# Mutating a nanobody against UPF0434 protein Nwi_0075

The target is UPF0434 protein Nwi_0075: MTPPHSDRPEDTADPKLLEILVCPVTKGPLELDGARRELISRSAKLAYPIRDGIPIMLPEEARKIE

The starting nanobody, numbered sequentially rather than by an antibody scheme: EVQLVESGGGLVQPGRSLTLSCAASGFDLGDYLMTWYRQAPGKQRELVAFIYEKRSDDADSVKGRFTISRDNAKNSIYLQMNSLRPEDTALYYCAAISIGIDEDEHNGVYWGQGTQVTVSS

Structure prediction before any mutation:
């Protein structure tokens, strides 16, 4: 039995990057949304894109969350 | 003007070691999340190692075999690759990822052209 789904068909950020990355606006924690390939800052209401496995941590590139 | 240049790739036998270098020009790499990625033919690009400020680590796929380091005086990062395996064969890229609040000339990510590492059994 393989471990629970550690691989995904789309690009995602490496989990070890999530340990050091914080929201550049609030310095708050980020949540991975692998399906959308985004890092979610709930505190800033921003979703930072992950492109080719690389997090783009710029607020102007982020999707605004309601 | 902004440039990342990788070097040090080559053909090596399994079990041997190799050191990759990445020299930055046009910006101070100390302000960026510096990374090594690799892409083997037919596979997705994957993170290999990263360094930001005082923290660094390797990815699980290379756990304990690769070490990233930074030399601020040479504006360079390095990847020491030990115990190389045929599955480490790939084009290795360094990348500078902007994670600051302030905008500068570097929007998002800068990539090098890559250096080929071939581990032949």
């Amino acid at each position: 039995m393989t471990p629970p789904h550690s691989d995904r068909p789309e690009d995602t950020a490496d989990p070890k990057l999530l340990e050091i990355l914080v929201c550049p606006v609030t310095k708050g924690p980020l949540e991975l949304d692998g399906a959308r390939r985004e890092l979610i800052s709930r505190s800033a209401k921003l979703a930072y894109p992950i492109r080719d496995g690389i997090p783009i941590m710029l607020p102007e590139e982020a999707r605004k969350i309601e | 003007e902004v440039q990342l240049v990788e070097s040090g790739g080559g053909l090596v036998q399994p079990g041997r070691s190799l050191t990759l270098s990445c020299a930055a020009s046009g910006f101070d790499l100390g302000d960026y999340l510096m990374t090594w990625y690799r892409q083997a033919p037919g596979k997705q690009r994957e993170l290999v190692a990263f360094i930001y400020e005082k923290r660094s680590d390797d990815a699980d796929s290379v756990k304990g075999r690769f070490t990233i380091s930074r030399d601020n005086a040479k504006n360079s990062i390095y990847l020491q690759m030990n115990s190389l395996r045929p599955e480490d064969t790939a084009l290795y890229y360094c990348a500078a990822i902007s994670i600051g609040i302030d905008e500068d000339e570097h929007n998002g990510v800068y990539w090098g052209q890559g250096t080929q590492v071939t581990v032949s059994s």

Nothing here has been tested at the bench; all structures and binding effects are model predictions.

## Design 1: E103K

E103K in CDR3 ranks better than the starting nanobody, which has no reliable pose. The mutant docks, but Lys103 makes no lasting contact with the target, so contacts don't explain the gain. This becomes the reference, the best design so far, on which new mutations are built.

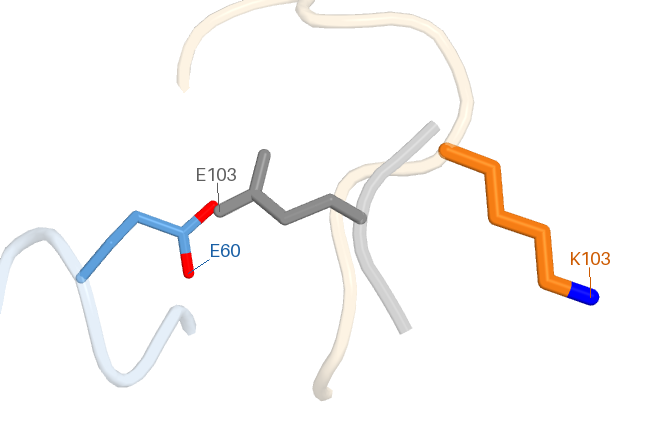
E103K and target Glu60, with the old side chain gray, the new one orange and the target blue. Throughout, dashed lines are the polar contacts of just the one model drawn; the text counts only contacts that most of the models share.

## Design 2: D58Y, I99V and N107E

Predicted binding is weaker with D58Y, I99V and N107E. In CDR2, Tyr58 loses the backbone hydrogen bond that Asp58 makes with target Lys16. In CDR3, Ile99 rests against target Met57, whereas the shorter valine only grazes it, and position 107 stays peripheral. Either loss could matter, and the reference stands.

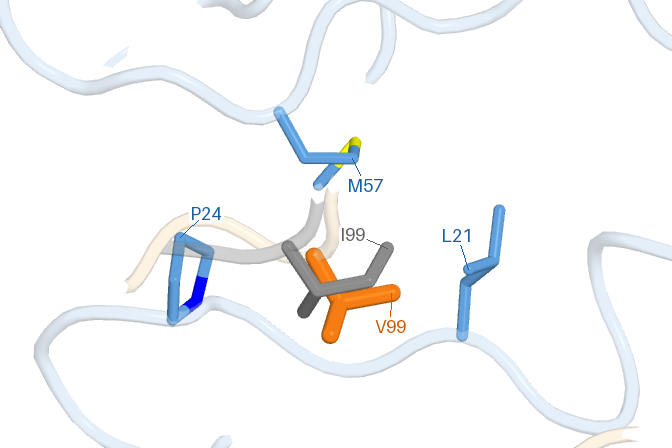
I99V with target Leu21, Pro24 and Met57.

## Design 3: G100D and I101Y

The CDR3 pair G100D and I101Y ranks lower. Asp100 forms a salt bridge with target Lys27, and Tyr101 engages target Pro24, Leu58, Pro59 and Glu60. However, the main-chain hydrogen bond between Gly100 and target Met57 disappears, as does the packing of binder Ile97 and Ile99 against target Ile54 and Met57. The new contacts apparently don't repay those losses.

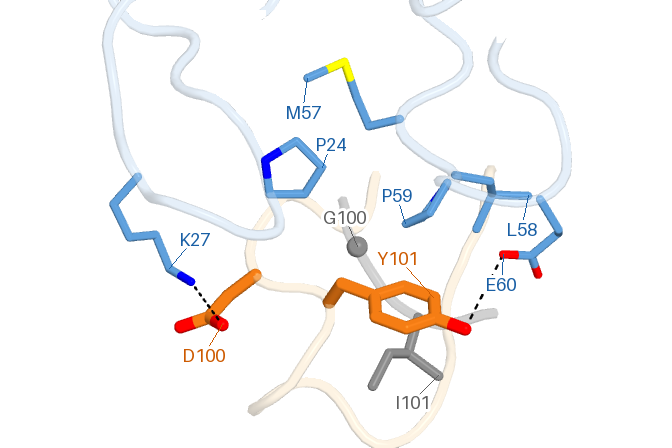
G100D and I101Y with target Pro24, Lys27 and Met57 through Glu60.

## Design 4: A59F

A59F in CDR2 is predicted to bind far worse. Ala59 only brushes target Lys16, yet with phenylalanine the model finds no convincing complex. There may be no room for an aromatic ring here.

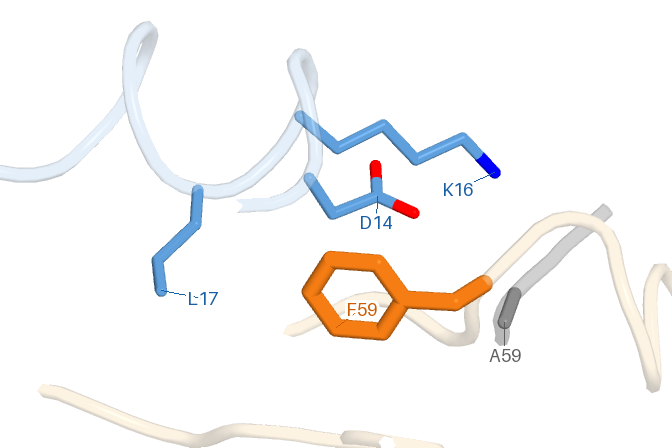
A59F with target Asp14, Lys16 and Leu17.

## Design 5: G100A

The predicted effect of G100A is strongly negative. Gly100 pairs its backbone with that of target Met57, and adding just a methyl group leaves no reliable pose. That pairing probably needs a close approach or backbone angles that glycine allows, which would also fit its loss with aspartate.

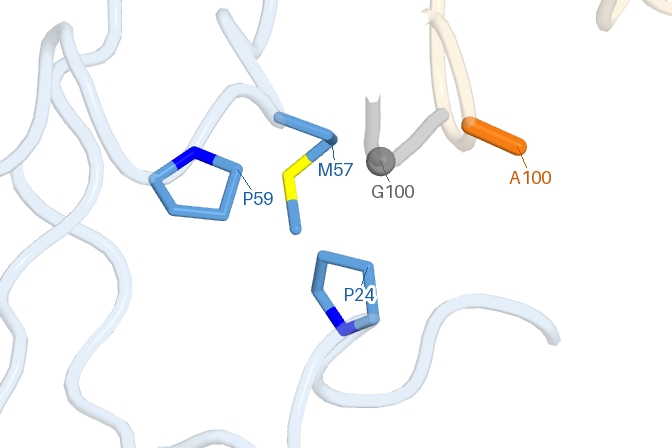
G100A overlaid on the reference pose, with target Pro24, Met57 and Pro59.

## Design 6: D58Y, S98P and G100A

Together, D58Y, S98P and G100A rank far worse. The original residues contact target Lys16, Met57 and Leu58, while the mutant cannot be placed with confidence. G100A does that alone, so this says little about the other two.

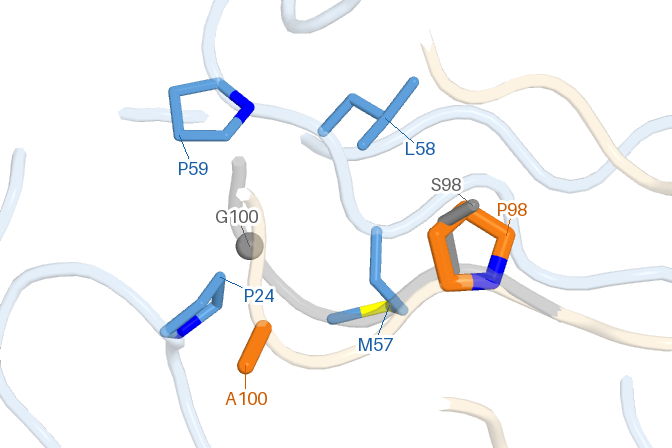
G100A and S98P overlaid on the reference pose, with target Pro24, Met57, Leu58 and Pro59.

## Design 7: R55M, D58R and G100Y

With R55M, D58R and G100Y, predicted binding is much weaker. In the reference, Arg55 lies against target Ile20 and Asp58 bonds to target Lys16; the mutant has no dependable pose. Replacing Gly100 is the likeliest cause, though an arginine near the positive Lys16 could contribute.

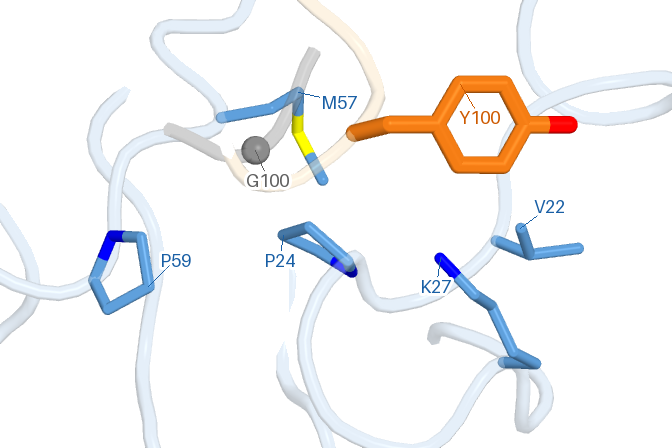
G100Y with target Val22, Pro24, Lys27, Met57 and Pro59.

## Design 8: S98T and N107E

S98T with N107E ranks worse. Thr98 packs against target Leu58, which serine only skims, while Glu107 loses the light contact of Asn107 with target Glu61. Repulsion between the glutamates is plausible, but neither mutation is isolated.

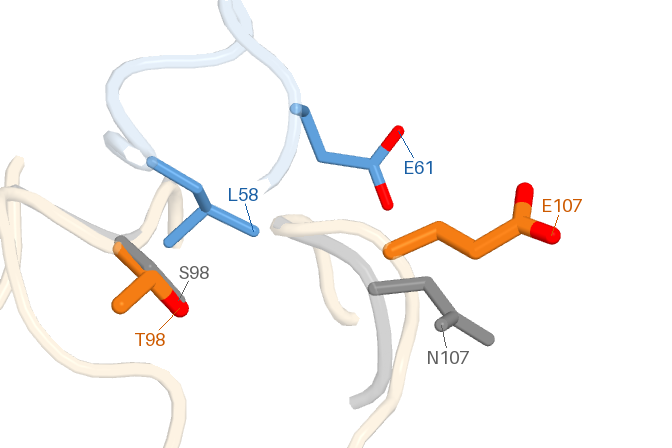
S98T and N107E with target Leu58 and Glu61.

## Design 9: S98P

S98P alone ranks far lower. Ser98 lightly touches target Met57 and Leu58, and no credible complex emerges with proline. Its ring restricts the backbone and removes an amide hydrogen, which may distort the stretch leading to Ile99 and Gly100.

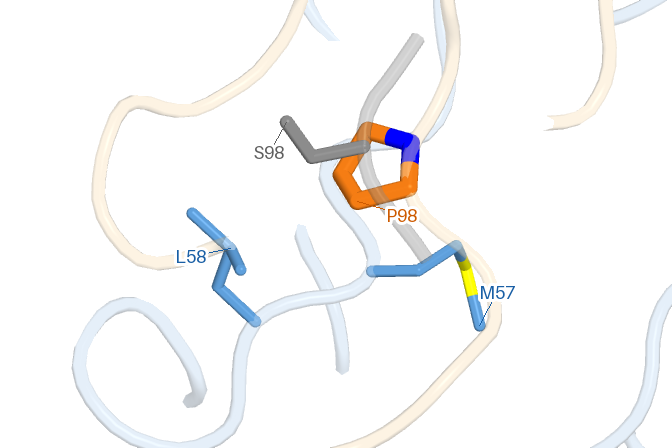
S98P with target Met57 and Leu58.

## Design 10: D102N

D102N in CDR3 weakens predicted binding. Asp102 sits against target Leu58, whereas the similarly sized, neutral asparagine holds no steady contact. The lost packing may explain the drop. The reference still carries only E103K.

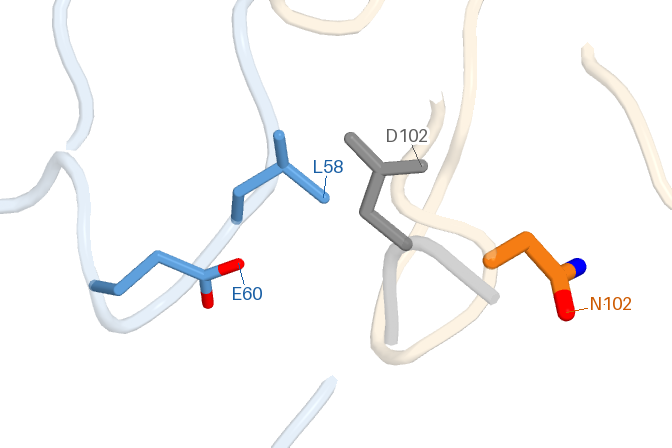
D102N with target Leu58 and Glu60.

## Design 11: D28T, D58Y and I101Y

The combination of D28T, D58Y and I101Y is predicted to bind better, and all three join the reference. Position 28 in CDR1 has no stable target contact before or after, Tyr58 gives up the hydrogen bond to target Lys16, and Tyr101 grazes target Leu58 as isoleucine does.

Elsewhere, binder Leu33 gains packing against target Ile20, and binder Lys63 approaches the like-charged Lys16. Both shifts also occur in the lower-ranked design 2, so the contacts leave this gain unexplained.

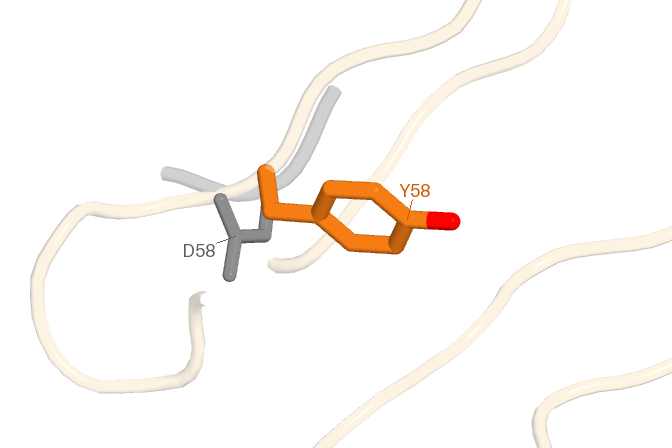
D58Y, with no target residue near enough to draw.

## Design 12: S98T, I99V and N107E

Against the new reference, S98T, I99V and N107E rank much worse. Thr98 again meets target Leu58, Glu107 loses light contacts with target Arg51 and Glu61, and Val99 leaves target Met57 for Leu21. The drop exceeds that of design 8, hinting that Ile99 matters, although the background differs too.

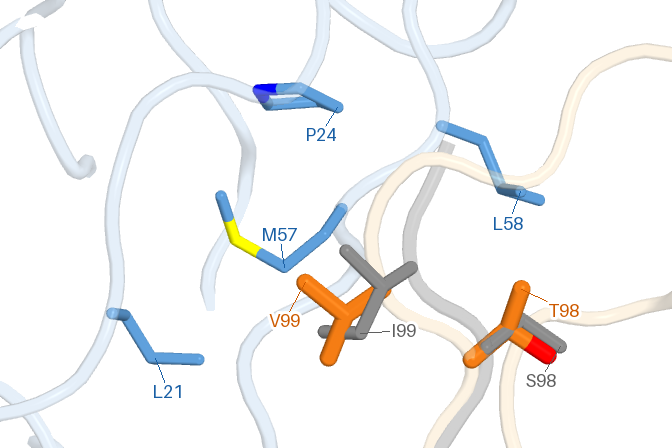
I99V and S98T with target Leu21, Pro24, Met57 and Leu58.

## Design 13: Y52D and N107E

Y52D plus N107E has a large negative predicted effect. Tyr52 in CDR2 covers target Ile20 in the reference, and the mutant has no trustworthy pose. A small charged group should suit that hydrophobic spot poorly, but Glu107 may share the blame.

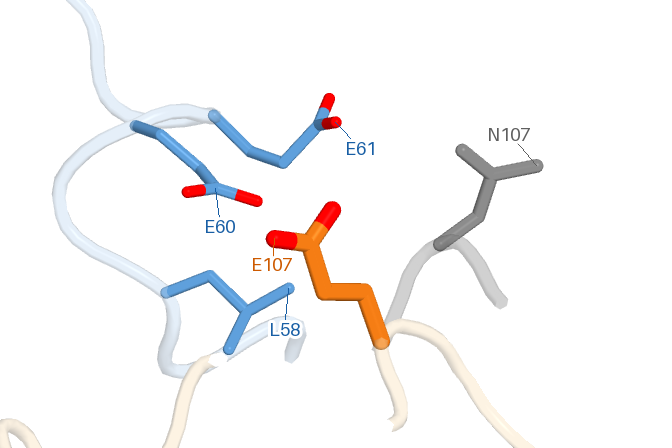
N107E overlaid on the reference pose, with target Leu58, Glu60 and Glu61.

## Design 14: S98A and D102R

Predicted binding is stronger with S98A and D102R, and both carry forward. Ala98 keeps serine's light contacts. Asp102 sits near the like-charged target Glu60, whereas Arg102 packs against that residue, makes a backbone hydrogen bond with it and forms a salt bridge with target Glu61, all while retaining Leu58. Binder Tyr101 also settles against target Val25, Pro59 and Glu60.

Arginine offers reach and positive charge, both of which asparagine lacks in design 10. That suggests why it suits this acidic patch, though S98A may contribute.

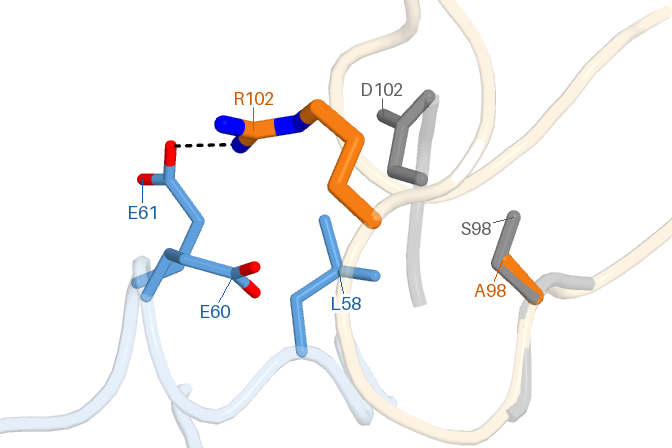
D102R and S98A with target Leu58, Glu60 and Glu61.

## Design 15: I99V and G100D

I99V with G100D is predicted to bind much worse. Both original residues hold target Met57, one by its side chain and one by its backbone. No reliable pose remains, plausibly because both holds are disturbed at once.

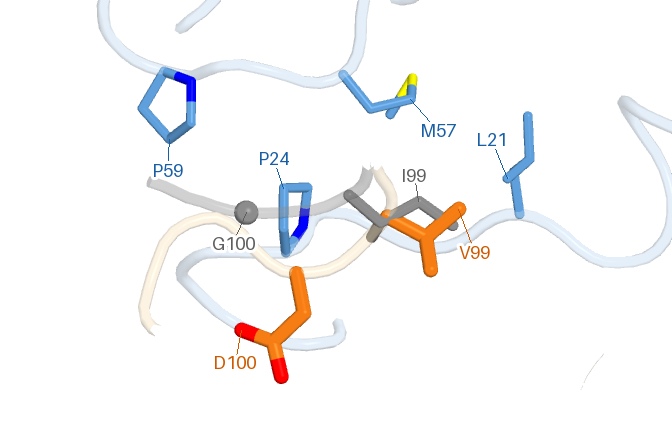
G100D and I99V overlaid on the reference pose, with target Leu21, Pro24, Met57 and Pro59.

## Design 16: I99V and H106K

I99V and H106K together rank far lower. Val99 still reaches target Met57 and adds Pro24, but Lys106 loses the histidine's packing against target Leu58. Binder Arg102 also lets go of target Glu60, and binder Leu33 of target Ile20. New contacts, including a salt bridge from binder Arg45 to target Asp52, apparently don't compensate. Either mutation could be responsible.

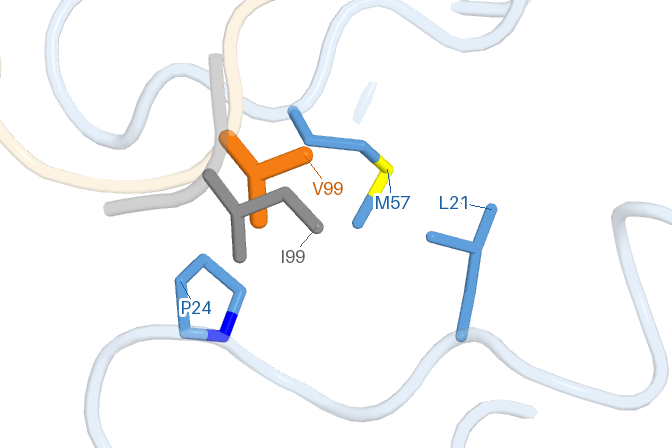
I99V with target Leu21, Pro24 and Met57.

## What this target wants from a binder

The best overall is design 14, which carries D28T, D58Y, S98A, I101Y, D102R and E103K. It ranks far better than the start, with a moderately confident predicted interface.

Its sequence: EVQLVESGGGLVQPGRSLTLSCAASGFTLGDYLMTWYRQAPGKQRELVAFIYEKRSDYADSVKGRFTISRDNAKNSIYLQMNSLRPEDTALYYCAAIAIGYRKDEHNGVYWGQGTQVTVSS

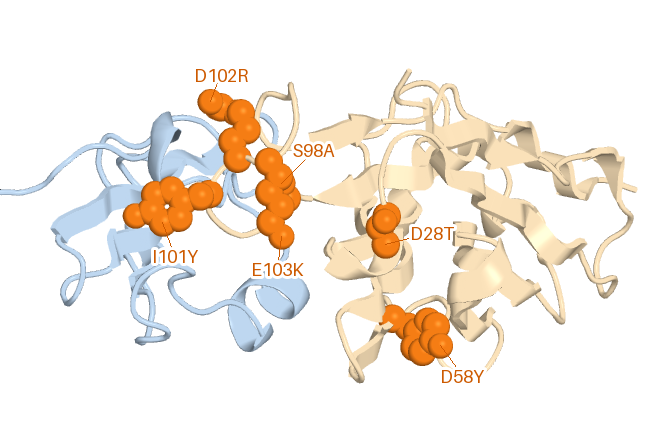
The final complex, with the target pale blue, the binder pale orange and the mutated side chains as orange spheres.

The predictions favor a CDR3 fitted closely to target Met57 through Glu61. That means isoleucine at 99 and glycine at 100 against Met57, histidine at 106 against Leu58, and a long, positive side chain at 102 for the glutamates. Tyrosine at 101 and a small residue at 98 fit this arrangement, though both arrive alongside other mutations.

Hydrophobic and aromatic residues carry much of the remaining modelled interface. Binder Leu33, Phe50 and Tyr52 cover the target helix around Leu17 and Ile20, while binder Tyr37, Ile97, Val109 and Trp111 surround target Ile54. Binder Asp57 and Asp60 supply negative charge for target Lys16. Of these positions, only 52 is probed by mutation.

The predictions most clearly disfavor replacing Gly100, or placing proline at 98 or phenylalanine at 59, and D102N carries a smaller cost. Every design containing I99V, N107E, Y52D or H106K also ranks lower, although none of these is tried alone.